Client: The site on my target, a DUF1871 domain-containing protein from Spirosoma, is mostly loop, with acidic side chains scattered among greasy ones. How does a binder satisfy the charges and still cover the hydrophobic groups?

The target sequence is: MIRLGELRNQIYESIDTLLWEEWDPIAINNIAPRDEYQSYTPQLYSLAINGAAIDEVADALLRIEQEKMGLDGDSQHCRAVAEKIVAVTKKLALG

My starting design, a 90-residue minibinder, is: GRRRMRRRLKKTLRYLLRHARLTEQQALEAFANRAAKATRRARARAGLSTVPTEDDFDLAMEVLDEVAPGISPENRAFARRKLREAFAKQ

Computed backbone of the complex, before any changes:
């Protein structure tokens, strides 16, 4: 019971790390400050903890690439990252 | 194909050059890294060797010259060096 806040923090931190390490759509995780993608973490965290499907999370990532960054978008990469986000959320929630 | 990769790289470079928190050289280095990653992904998806070709490098340089025609000779040389380094890494 007193670990609910720790569980949510672990999920949040895992998603934050996935955005930096795995998503990195402009290839700057060796260059820019660590917080480059952190403004997107709350949106992805909210989707994940509310049980969003992989496709919903992938669409959110793709929209950020296209609409916030003006990129062409890499839907296959976004799906691969979304799969990891959903998987880590389920793993931690069951634990 | 080459046409889609050109479009992708142009959008990427424009975004990076307008990025408020990157210097021009940081943006050019990020572009080189992104171009190499995008090239390797595209080649893998096509069932090809992931080793980038000289044509892949030439395409990235064409994009640079198209998007940043006013780039200084110093920064163009920097970008070319970073592209060579990024394309050589596996």
């Amino acid at each position: 019971m007193i670990r609910l806040g720790e569980l949510r923090n672990q999920i949040y931190e895992s998603i934050d790390t996935l955005l930096w390490e795995e998503w990195d759509p402009i290839a700057i995780n060796n260059i820019a400050p660590r917080d480059e993608y952190q403004s997107y973490t709350p949106q992805l965290y909210s989707l994940a903890i509310n049980g969003a499907a992989i496709d919903e999370v992938a669409d959110a990532l793709l929209r950020i690439e296209q609409e916030k960054m003006g990129l062409d978008g890499d839907s296959q990469h976004c799906r691969a990252v979304a799969e990891k986000i959903v998987a880590v959320t389920k793993k931690l929630a069951l634990g | 194909g080459r046409r889609r990769m050109r479009r992708r790289l142009k959008k990427t470079l424009r975004y990076l050059l307008r990025h408020a928190r990157l210097t021009e050289q940081q943006a050019l280095e990020a572009f080189a890294n992104r171009a190499a990653k995008a090239t390797r992904r595209a080649r893998a998806r096509a069932g090809l060797s992931t080793v980038p070709t000289e044509d892949d490098f030439d395409l990235a340089m064409e994009v640079l010259d198209e998007v940043a025609p006013g780039i200084s000779p110093e920064n163009r040389a920097f970008a070319r060096r970073k592209l060579r380094e990024a394309f050589a890494k596996q």

Consultant: The start faces the acids with arginines and lysines, and sets a tyrosine and a leucine against the target's Ile26. Every structure and every effect on binding here comes from computation rather than experiment. Each mutant carries one swap in the binder and is compared with the parent, the best design up to that point.

Client: What does Arg8Lys do in the first helix?

Consultant: Predicted binding is essentially unchanged, so the parent stays. Arg8 only grazes the target's Asp72 and Gly73. Lysine rests against Asp72, and the binder's Leu22 picks up the target's Ala32, but neither brings a clear benefit.

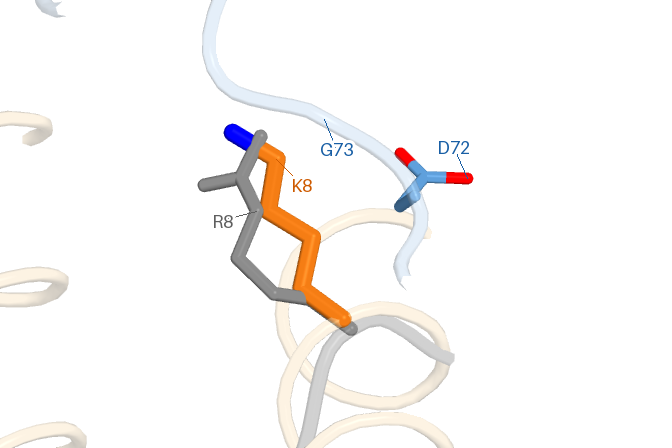
Arg8Lys beside target Asp72 and Gly73, with the old side chain gray, the new one orange and target residues blue. Dashes in these pictures mark polar contacts in a single prediction; the text counts only contacts that most of the models share.

Client: And Lys37Glu, in the second helix?

Consultant: That is predicted to weaken binding. Lys37 forms a salt bridge with the target's Asp24, whereas the mutant has no reliable placement on the target. Glutamate probably turns attraction into repulsion.

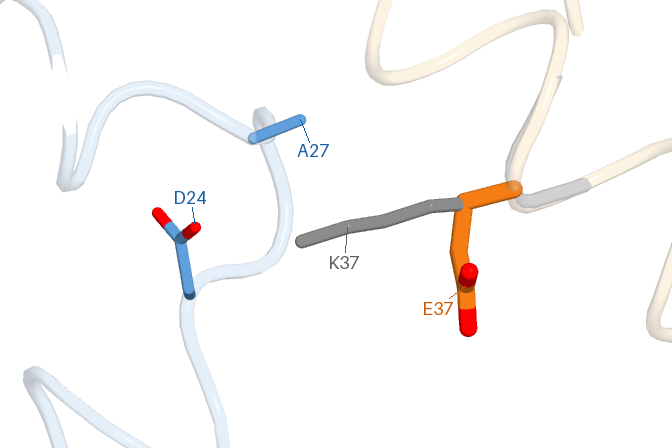
Lys37Glu, overlaid on the parent's pose, near target Asp24 and Ala27.

Client: How does Thr12Met fare?

Consultant: It underperforms in silico. Thr12, in the first helix, just brushes the target's Leu71, and with methionine the complex becomes uncertain. The longer side chain may not fit, though so light a contact explains little.

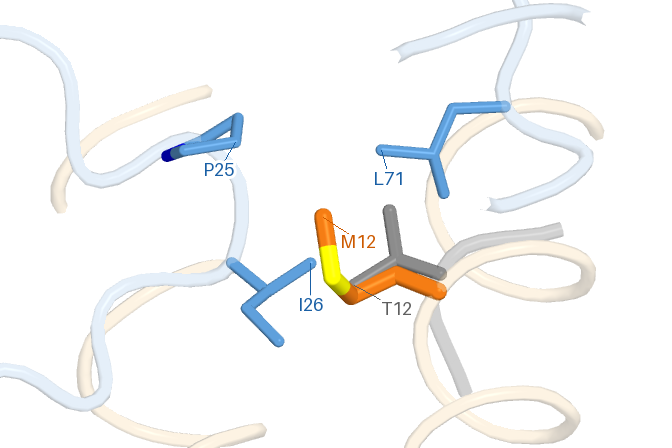
Thr12Met with target Pro25, Ile26 and Leu71.

Client: What about Arg45Val?

Consultant: The modelled interaction gets much weaker. From the second helix, Arg45 pairs with the target's Asp74 and both hydrogen-bonds to and lies against Gln76. The valine mutant finds no convincing binding position, perhaps because valine is too short to reach either residue.

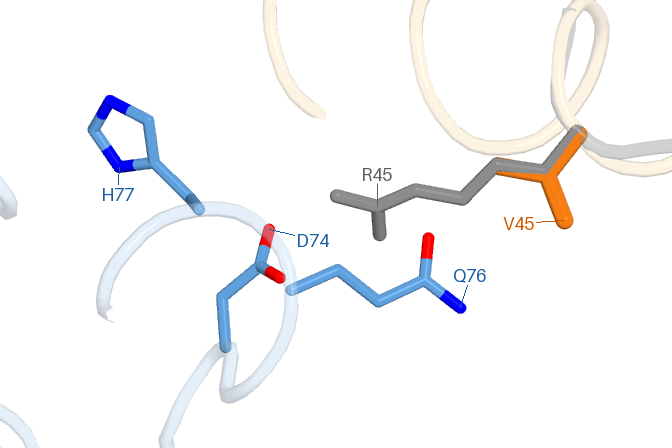
Arg45Val, overlaid on the parent's pose, near target Asp74, Gln76 and His77.

Client: Ala30Leu is in the same helix. What happens there?

Consultant: It is predicted to weaken binding sharply. Ala30 lightly touches the target's Ile26, Ala27, Ile28 and Ile31, and the leucine version cannot be placed with confidence. I infer that this greasy loop lies too close to admit a larger group, even a hydrophobic one.

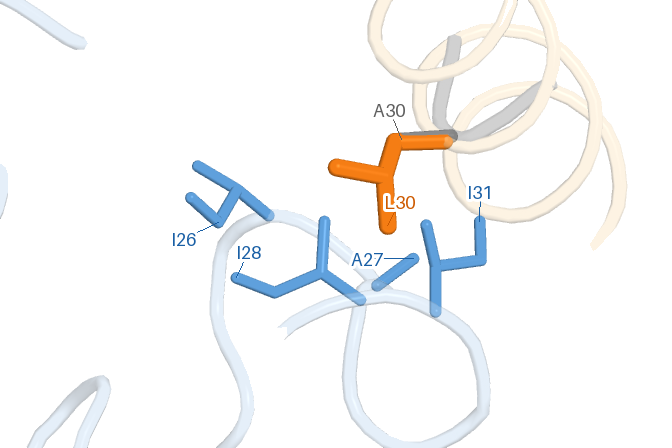
Ala30Leu, overlaid on the parent's pose, among target Ile26, Ala27, Ile28 and Ile31.

Client: And Arg21Ile, in the loop between the first two helices?

Consultant: This mutant underperforms badly in silico. Arg21 makes a salt bridge with the target's Asp35, and with isoleucine no dependable complex emerges. A short hydrocarbon has nothing to offer a carboxylate, which may account for the loss.

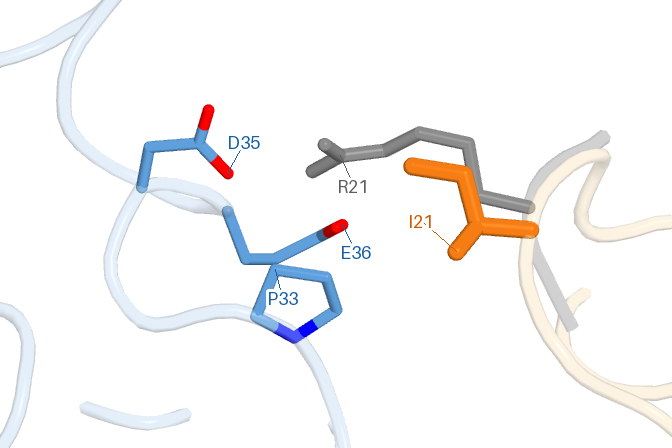
Arg21Ile near target Pro33, Asp35 and Glu36.

Client: Back at position 45, what does Arg45Tyr do?

Consultant: The modelled interaction holds about level, and the parent keeps arginine. Tyrosine gives up the salt bridge to the target's Asp74 and the hydrogen bond to Gln76, yet still leans on Gln76. Taken with valine, this suggests that reach and contact area matter more here than charge.

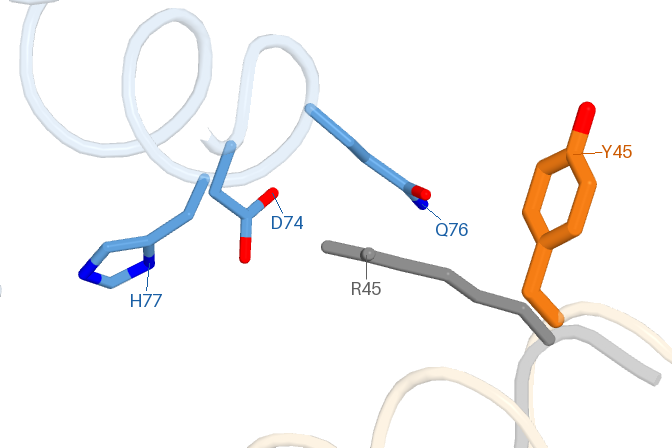
Arg45Tyr with target Asp74, Gln76 and His77.

Client: What about Lys37Arg?

Consultant: It is predicted to strengthen binding, and it becomes the parent. Arginine keeps the salt bridge with the target's Asp24, adds a hydrogen bond to that residue's backbone and settles against Ala27. Its broad guanidinium group can serve several partners at once, a likely reason for the gain. The binder's Leu22 also meets the target's Ala32, although it does so in Arg8Lys without clear benefit.

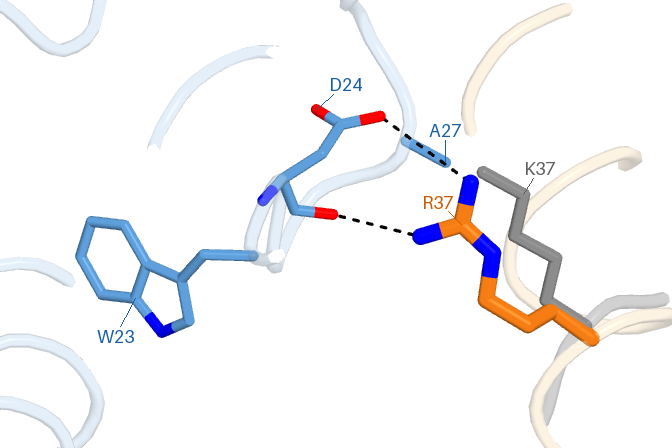
Lys37Arg with target Trp23, Asp24 and Ala27.

Client: And Ala20Pro on that background?

Consultant: The mutant outperforms its parent in silico, so Pro20 is carried forward with Arg37. Neither alanine nor proline makes lasting contact with the target, so contacts do not explain this. Proline restricts the backbone and might steady the loop bearing the binder's His19 and Arg21, which face the target's Glu36 and Asp35.

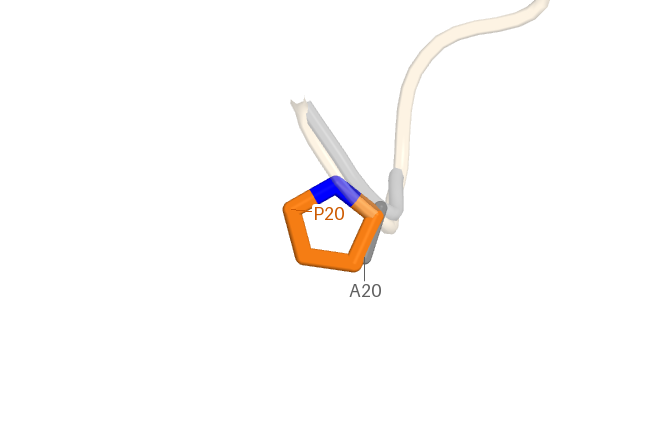
Ala20Pro, with no target residue close enough to draw.

Client: What does Arg81Gln do in the fourth helix?

Consultant: Predicted binding hardly moves, and the swap is left behind. Neither side chain engages the target consistently, so this charge seems dispensable. Elsewhere, the binder's Arg8 comes to rest on the target's Asp72.

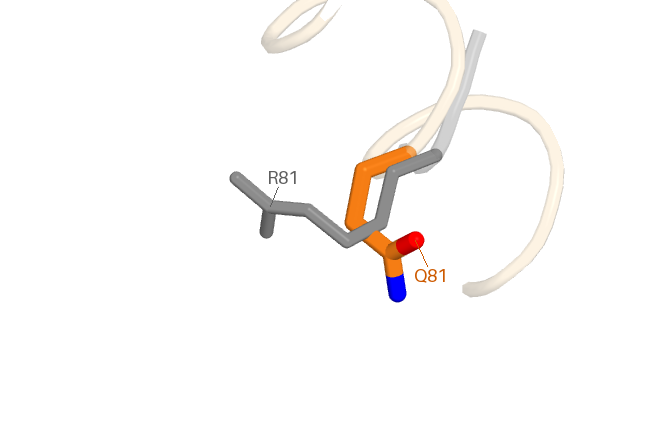
Arg81Gln, with no target residue near enough to show.

Client: And Leu48Glu, in the loop after the second helix?

Consultant: It performs on a par with the parent in silico and is not kept. Leucine and glutamate alike lack a stable target contact, which probably explains why an added acid is tolerated here but not at position 37.

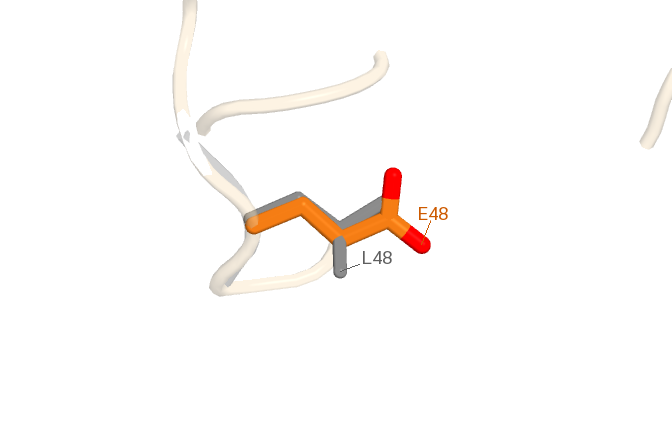
Leu48Glu, with no target residue within drawing range.

Client: How does Tyr15Lys turn out?

Consultant: The modelled interaction becomes far weaker. Tyr15 extends from the first helix onto the target's Ile26 and Met69, while the lysine mutant has no trustworthy pose. Acidic as the site is overall, this patch is greasy, and a flexible, charged chain is presumably a poor substitute for a ring.

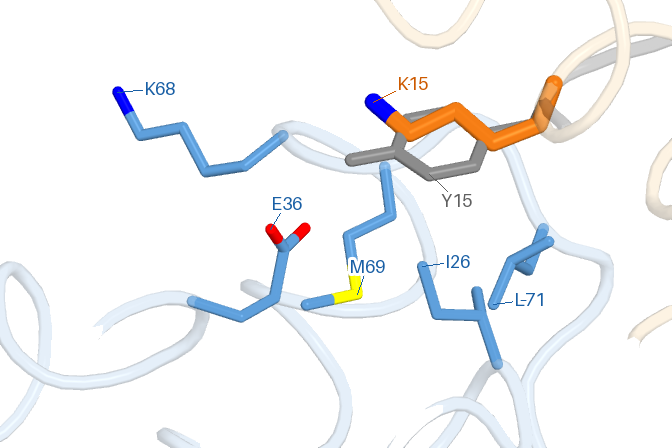
Tyr15Lys with target Ile26, Glu36, Lys68, Met69 and Leu71.

Client: What about Arg21Lys?

Consultant: It is predicted to weaken binding greatly. In the current parent, Arg21 lies against the target's Pro33 and forms salt bridges with both Asp35 and Glu36. Lysine keeps Pro33 and Asp35 but loses Glu36. Since isoleucine also fares poorly, the position seems to need arginine's wide, charged tip, which can span neighbouring acids.

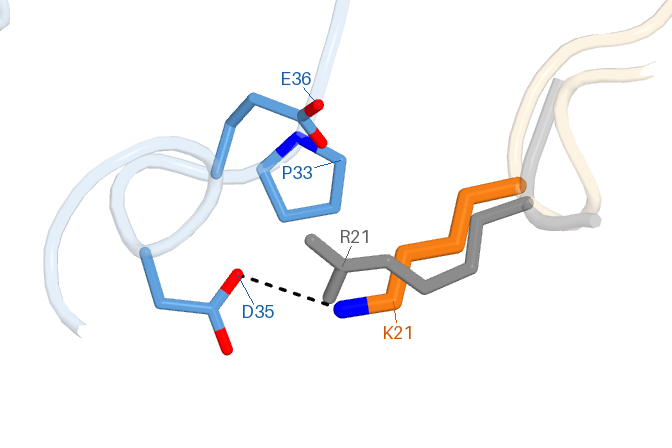
Arg21Lys with target Pro33, Asp35 and Glu36.

Client: And Arg34Phe, in the second helix?

Consultant: It outperforms the parent by a wide margin in silico and takes its place. Arg34 hydrogen-bonds to the backbone of the target's Pro25 and touches Ile26 and Ala27; phenylalanine retains only Ile26. Meanwhile the binder's Tyr15 gains the target's Leu71, and Arg8 settles on Asp72. My reading is that a ring suits this hydrophobic spot better than a charge with no acid partner, and may help the first helix seat more closely.

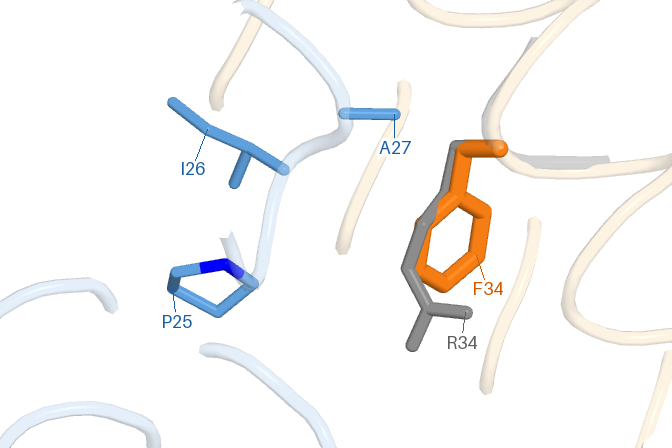
Arg34Phe with target Pro25, Ile26 and Ala27.

Client: What does Lys11Arg do?

Consultant: It leaves predicted binding about where it is, so lysine stays. Both side chains run from the first helix along the target's Leu71 and Asp72, but arginine lacks lysine's salt bridge to Asp72. The binder's Arg7 also pairs with that acid in the parent, which may cushion the loss.

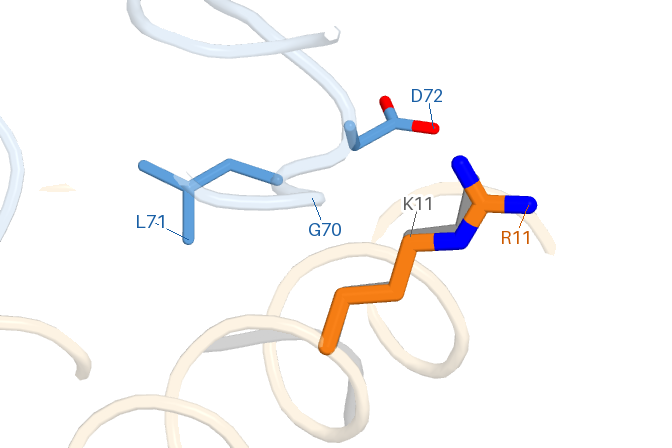
Lys11Arg with target Gly70, Leu71 and Asp72.

Client: And Arg7Tyr, one turn away?

Consultant: The modelled interaction is neither clearly stronger nor weaker, and the parent stands. Tyrosine still touches the target's Asp72 but cannot keep arginine's salt bridge. The binder's Lys11 also lets go of Asp72, while Arg4 moves against it. Apparently no single pairing with this acid is essential.

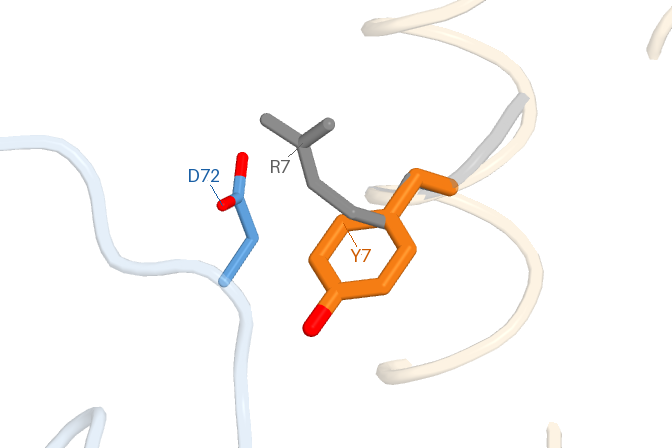
Arg7Tyr beside target Asp72.

Client: Which design is best overall?

Consultant: The one combining Ala20Pro, Arg34Phe and Lys37Arg. It is predicted to bind far more strongly than the start, and its interface is modelled with confidence.

Its sequence is: GRRRMRRRLKKTLRYLLRHPRLTEQQALEAFANFAARATRRARARAGLSTVPTEDDFDLAMEVLDEVAPGISPENRAFARRKLREAFAKQ

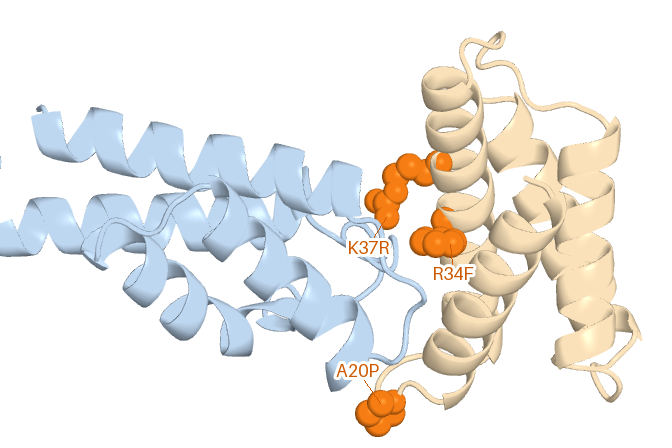
The final complex, with the target pale blue, the binder pale orange and the side chains that differ from the start as orange spheres.

Client: So what does this target want from a binder?

Consultant: The predictions favor a hydrophobic centre ringed by long, basic side chains. The binder's Tyr15, Leu16 and Phe34 gather on the target's Ile26, with Tyr15 also covering Met69 and Leu71, and rings do best among the residues tried at 15 and 34. Around them, the binder does best with arginine at 21, for the target's Asp35 and Glu36, and at 37, for Asp24. Binder position 45 appears to need a side chain large enough to reach the target's Gln76, with arginine or tyrosine serving. The binder's Arg41 engages the target's Asp74 and His77, but is untested. Proline is favored at binder position 20, while 7, 8 and 11, facing the target's Asp72, allow some latitude.

In the binder, the predictions argue against added bulk at 12 or 30, lysine at 15, an acid at 37, valine at 45, and replacing Arg21, even with lysine.